Side-chain changes in a nanobody against a NadR/Ttd14 AAA domain-containing protein

The target was a NadR/Ttd14 AAA domain-containing protein from Chloroflexota, possibly one domain of it: MKKMATRPGPRIALVGPCVSGKSTLALALQAAGYNARPVSQEHSYVPYMWQRITRPDILIYLDVDYDQAKARRPHIDWGPERLAEQAQRLVHARAHCDLYLDTSGLDADEVRQRVLLFLRAFLGEDGPSDPVDD

The starting binder was a nanobody of 118 residues: EVQLVESGGGLVQPGRSLTLSCAASGFLVSKNIMGWYRQAPGKQRELVAAIYRKATIYADSVKGRFTISRDNAKNSIYLQMNSLRPEDTALYYCARLRTKRDSGDDVWGQGTQVTVSS

Computed backbone of the complex, before any changes:
């Protein structure tokens, strides 16, 4: 049965600093049928904006260090201080996330695979070994 | 103290099979995201397979050949590796993957060497 979404799935919010891969991951999760959206918490003066505005069922935090951000976007003209400022705006989201993932050293495929594993397990969308309640 | 201890590596011919084991202490494998990674000389460490609750994932290069499994009673995970190829030669690591920032970094074992050579 292909999905006619008779109901929208759980709302998944993706947060993290710039260059953490939120938008790329959002597109990949949407292609897999999940209701996932990036949230620009790293630019907000209100630490809990993600919660108030989007009210997600699942919050996923994607982290990145400066060296990896520079590798992903070599033309950025800002330093590690900008990432630290964004991290401050993200403190509340980081404390309340359902999944924290440091993407430094991970390519987009591994980020996607880890998040899909988490979502399948969290939402009960099981793989082959699914006998009963564990 | 949290520890992961891998075993089962060795030298094998192409086309043969090996089973890797990882015994965990200090936490329950059933409550955590567990994975197998590998690192060949001069390459980045890469995810091979992972398991969380009843869900599994595999790298494309090993799908259909490798199977991750978990035995909660022994607090262990396994990697069954079939149809081994020279490209599977690597140091294989067991890992507990971090799900919260305050739970510390990923936890890694010391690794077990798998060498596939004709």
């Amino acid at each position: 049965m292909k999905k006619m979404a008779t109901r929208p799935g759980p709302r998944i919010a993706l947060v993290g600093p710039c260059v953490s891969g939120k938008s790329t991951l959002a597109l990949a999760l949407q292609a897999a049928g999940y209701n996932a959206r990036p949230v620009s918490q790293e630019h907000s003066y209100v630490p809990y904006m993600w919660q108030r505005i989007t009210r997600p069922d699942i919050l996923i935090y994607l982290d990145v260090d400066y060296d990896q951000a520079k590798a992903r976007r070599p033309h950025i003209d800002w330093g590690p201080e900008r990432l630290a400022e964004q991290a401050q705006r993200l403190v509340h989201a980081r404390a309340h996330c359902d999944l924290y993932l440091d993407t430094s050293g991970l390519d987009a495929d591994e980020v996607r695979q880890r998040v899909l594993l988490f979502l399948r397990a969290f939402l009960g969308e099981d793989g082959p070994s699914d006998p009963v309640d564990d | 103290e949290v520890q992961l201890v891998e075993s089962g590596g060795g030298l094998v011919q192409p086309g043969r099979s090996l089973t890797l084991s990882c015994a965990a202490s200090g936490f329950l494998v059933s409550k955590n995201i567990m994975g197998w990674y590998r690192q060949a000389p001069g390459k980045q460490r890469e995810l091979v397979a992972a398991i969380y609750r009843k869900a599994t994932i595999y790298a494309d290069s090993v799908k259909g050949r490798f199977t991750i499994s978990r035995d909660n009673a022994k607090n262990s995970i396994y990697l069954q590796m079939n149809s081994l190829r020279p490209e599977d030669t690597a140091l294989y690591y067991c890992a507990r993957l971090r799900t919260k920032r305050d739970s510390g970094d990923d936890v890694w074992g010391q690794g077990t060497q798998v060498t596939v050579s004709s």

The site combined a helical face, running from target E110 to F122, with a neighbouring strand around target Y100. The binder's CDR2 loop lay against the helix near L117 and A121, its framework residue Y37 hydrogen-bonded to target E110 and R114, and its CDR3 loop reached from target R114 to the strand. Residues are numbered sequentially along each chain, not by an antibody scheme.

All structures and binding effects described here, however plausible, were computed and not measured. Each trial added a mutation to the best design so far, called the reference.

1. For the K54L variant, binding was expected to be on par with the reference's. Binder K54, in CDR2, had only grazed target D126 and S129, and leucine found no steady partner. The positive charge apparently contributed little, despite the acidic target tail nearby. The starting design remained the reference.

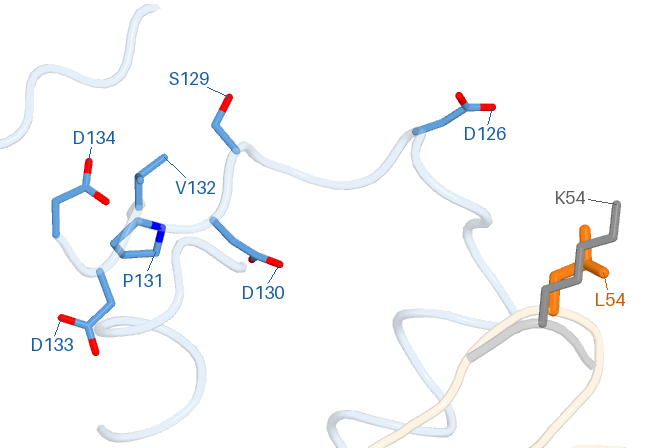
K54L, with the old side chain in gray, the new one in orange, and target residues including D126 and S129 in blue. Here and below, any dashes link polar atoms that lie close in one sampled model; a bond that most other predictions lack is treated as absent in the text.

2. When L97T was introduced, predicted binding weakened. Binder L97, in CDR3, had rested against target R114, whereas the threonine variant could not be placed reliably on the target. A shorter, more polar side chain may cover arginine's hydrocarbon stem less well, so leucine stayed.

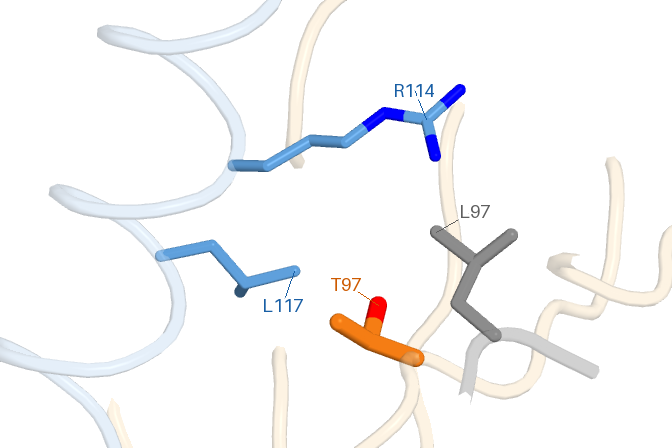
L97T beside target R114 and L117.

3. A50F was predicted to make the binder less potent than the reference. Binder A50, in CDR2, had made glancing contact with target L117, and with phenylalanine no dependable binding arrangement emerged. There may have been too little room for a ring, and the mutation was dropped.

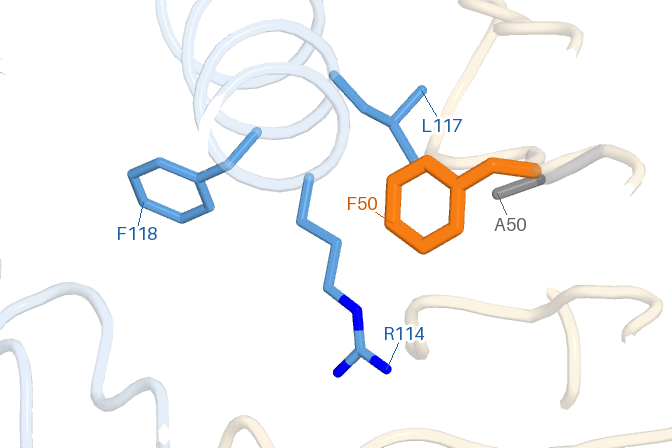
A50F overlaid on the reference pose, with target R114, L117 and F118.

4. The binder with I57R was a weaker predicted hit than the reference. Its CDR2 isoleucine had lain against target Q113 and L117, while the arginine variant's placement was uncertain. A long, charged side chain was probably a poor replacement for nonpolar contact with the leucine. I57 was retained.

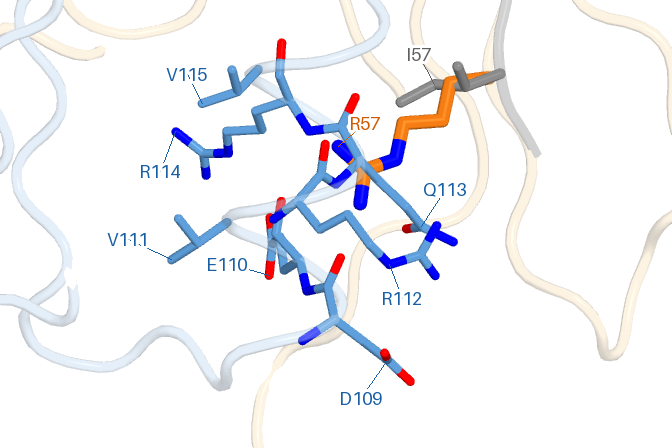
I57R overlaid on the reference pose, with target residues D109 to V115.

5. In modelled binding, the K54M variant was essentially unchanged. Methionine gave up lysine's faint contacts with target D126 and S129 and made no lasting ones. The hydrogen bond from binder K100 to the backbone of target C97 also disappeared, suggesting that it mattered little. The reference stood.

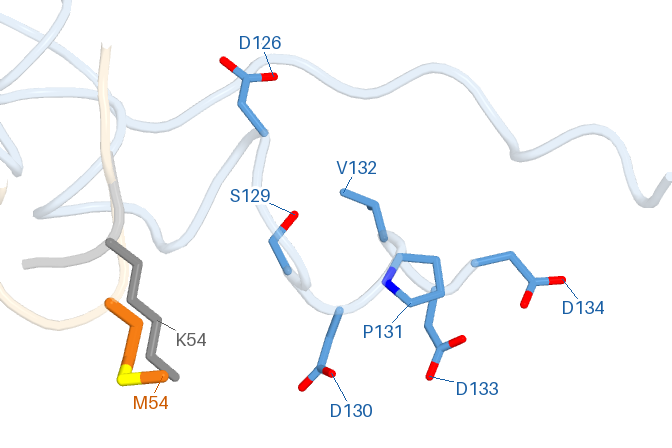
K54M near target D126 and S129 to D134.

6. For the A50S variant, binding was expected to be weaker than the reference's. Alanine had brushed target L117, but serine left the complex poorly defined. Its hydroxyl may have been costly to bury near a leucine. Since phenylalanine also fared worse, this position seemed to suit something both small and nonpolar, and alanine was kept.

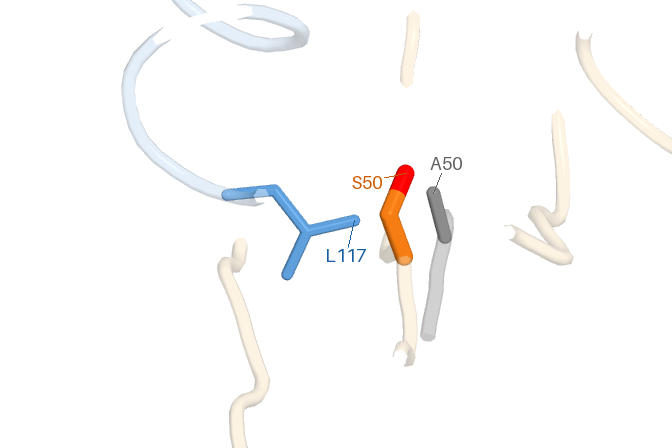
A50S next to target L117.

7. When S103Q was introduced, predicted binding improved. Neither serine nor glutamine at this CDR3 position held a steady contact with the target. Elsewhere, binder K54 settled against target S129, and binder K100 lost its hydrogen bond to the backbone of target C97. These contacts did not explain the gain. The S103Q variant became the reference.

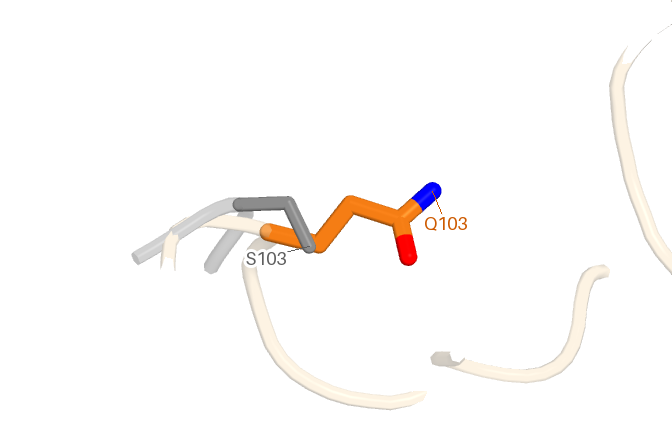
S103Q, with no target residue close enough to be drawn.

8. D106W was predicted to render the binder far less potent than the reference. Binder D106, in CDR3, had formed a salt bridge with target R114, and the tryptophan variant had no reliable docked position. Losing the charge pair, adding a bulky ring, or both could account for the drop. Aspartate stayed.

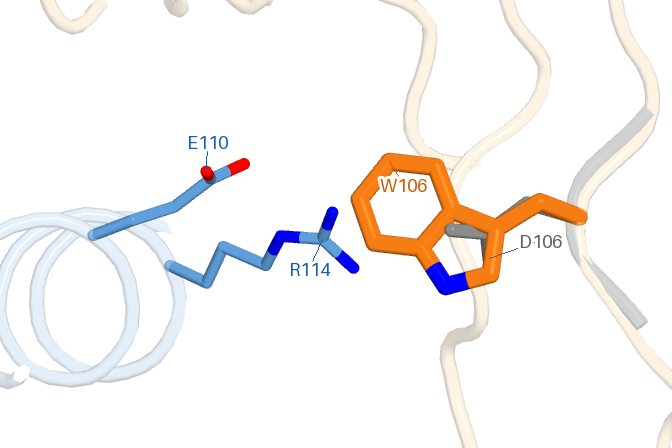
D106W overlaid on the reference pose, with target E110 and R114.

9. The binder with R98E was a weaker computed hit than the reference. Binder R98, in CDR3, had leaned on target Y100, whereas glutamate only skimmed target Y100 and R114. The binder shifted, bringing its K100 against target D98 and taking its K54 off target S129. Glutamate probably covered the tyrosine ring less well, and it was not kept.

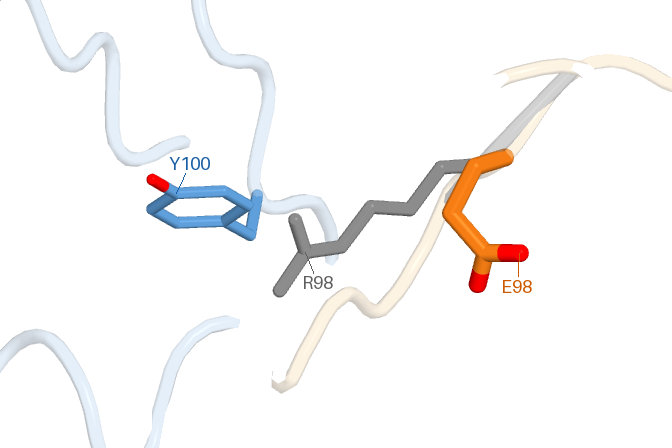
R98E beside target Y100.

10. In predicted binding, the R98L variant was severely impaired. Where arginine had met target Y100, leucine gave no convincing complex. With both an acidic and a nonpolar replacement faring worse, the position appeared to depend on arginine's reach or its flat, positive end group, which suits aromatic rings. R98 remained.

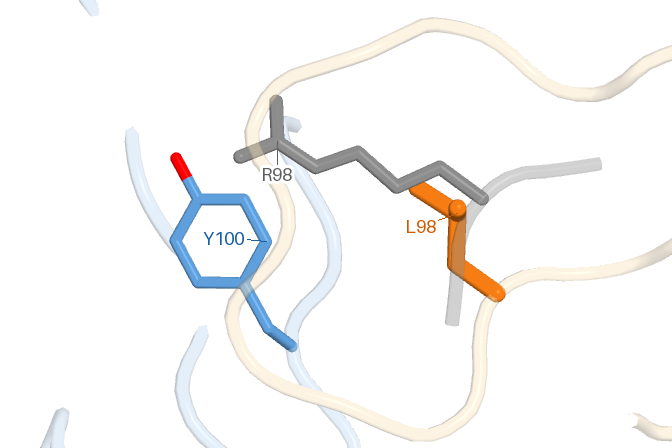
R98L beside target Y100.

11. For the K54R variant, expected binding was about level with the reference's. Binder K54 now rested on target S129, and arginine kept the charge but made no persistent contact. The serine contact therefore seemed dispensable, and the reference was unchanged.

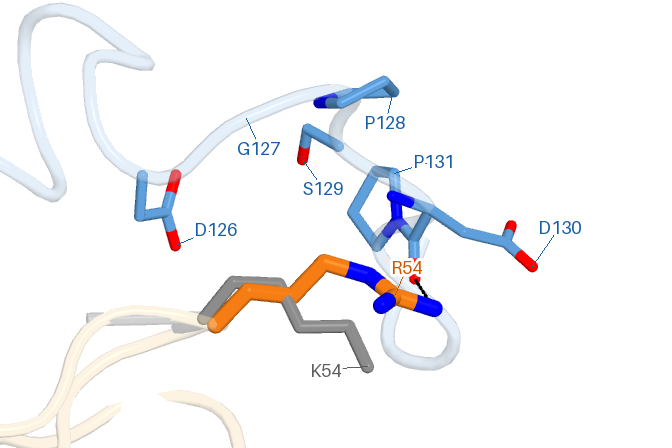
K54R alongside target D126 to P131.

12. When A55R was introduced, predicted binding weakened greatly. Binder A55, in CDR2, had fitted against R120 and A121 on the target helix, and the variant could not be positioned with confidence. Arginine may have crowded this close approach and been repelled by target R120. Alanine was retained.

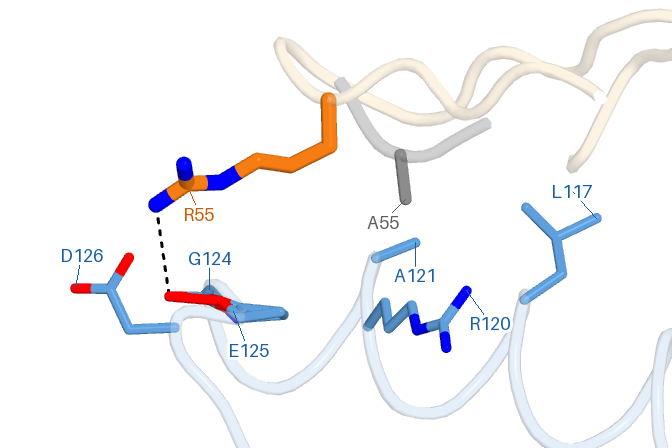
A55R among target residues including L117, R120 and A121.

13. K54L, now on the S103Q background, was predicted to leave the binder about as potent as the reference. Leucine exchanged lysine's contact with target S129 for packing against target D126 and P131. New contacts thus did not guarantee a gain, perhaps because this end of the target was flexible. Lysine stayed.

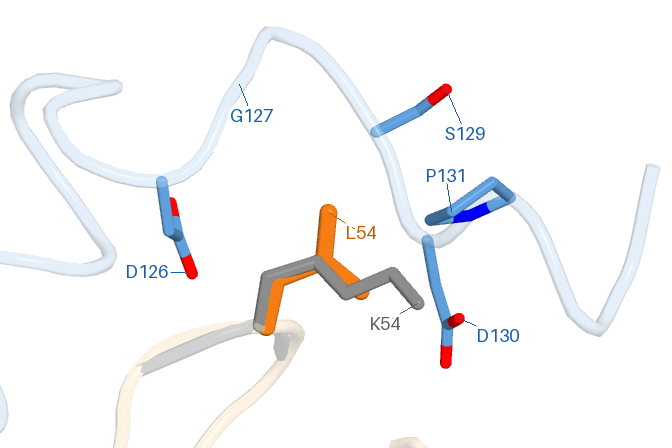
K54L near target residues including D126, S129 and P131.

14. The binder with R101P was a far stronger predicted hit than the reference. Binder R101, in CDR3, had packed against target R94 and Y100, placing its positive charge near that of R94. Its salt bridge to target D63 in the starting design was already absent. Proline kept both packing partners and added target C97. It may have helped by removing repulsion and by stiffening the loop near the backbone hydrogen bond between binder T99 and target Y100. Any charge relief was probably partial, since binder R98 now lay close to target R94. Binder K54 also left target S129. R101P was carried forward with S103Q.

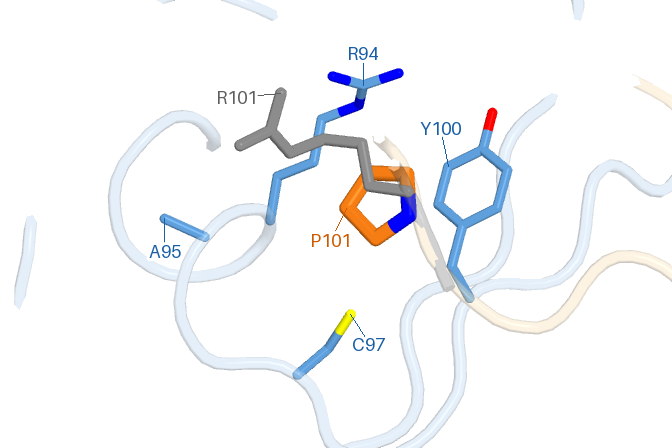
R101P with target R94, A95, C97 and Y100.

15. In computed binding, the K54R variant of this new reference was essentially unchanged. Lysine had no stable target partner here, and arginine merely grazed target D126 and G127. No salt bridge formed with the aspartate, and the mutation was not adopted.

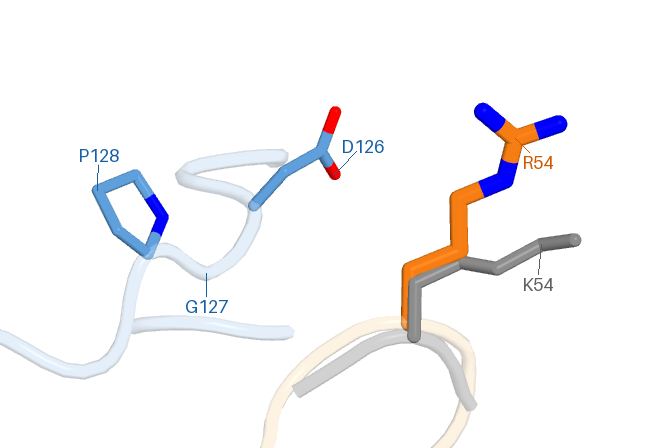
K54R near target D126, G127 and P128.

16. For the I33M variant, binding was expected to be stronger than the reference's. Binder I33, in CDR1, had scarcely reached target L117, whereas methionine packed against both L117 and F118. Its longer, unbranched side chain probably filled space over this hydrophobic patch that isoleucine had left open. The mutation was kept.

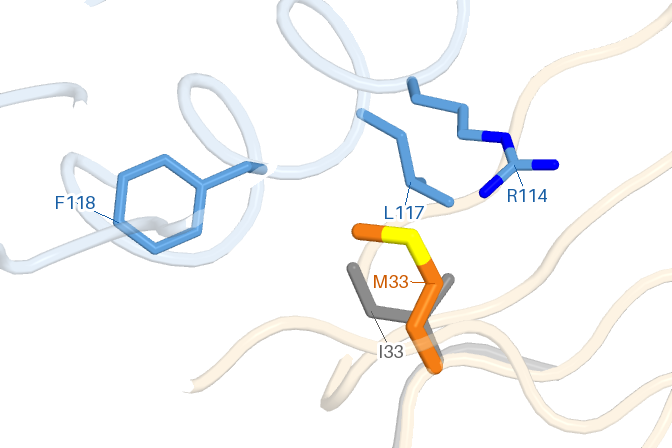
I33M with target R114, L117 and F118.

The best design overall carried I33M, R101P and S103Q: EVQLVESGGGLVQPGRSLTLSCAASGFLVSKNMMGWYRQAPGKQRELVAAIYRKATIYADSVKGRFTISRDNAKNSIYLQMNSLRPEDTALYYCARLRTKPDQGDDVWGQGTQVTVSS

It was predicted to bind far better than the starting design, and its interface was modelled with confidence.

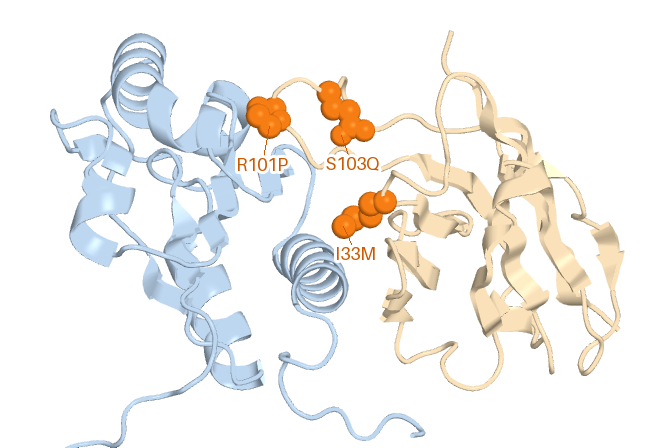
The whole final complex, with the target in pale blue, the binder in pale orange, and the side chains that differ from the start as orange spheres.

Taken together, the predictions favored a binder that covered target L117 and F118 with well-fitted hydrophobic side chains: a flexible methionine at 33, isoleucine at 57 and a small alanine at 50. Binder Y52 shared this patch, though it was never varied, and A55 suited the close approach to target R120 and A121. Around target R114, the favored combination was nonpolar packing from binder L97 and a negative charge from D106, alongside hydrogen bonding from the untested Y37.

At the target strand, the predictions favored arginine at binder position 98 against target Y100, and a compact, uncharged proline at 101 near target R94, with the backbone hydrogen bond of binder T99 between them. Glutamine was preferred to serine at binder position 103 for no evident structural reason, while position 54 was indifferent to the replacements tried. The changes to avoid in the binder, by these predictions, were added bulk or polarity at 50, arginine at 55 or 57, threonine at 97, and giving up R98 or D106.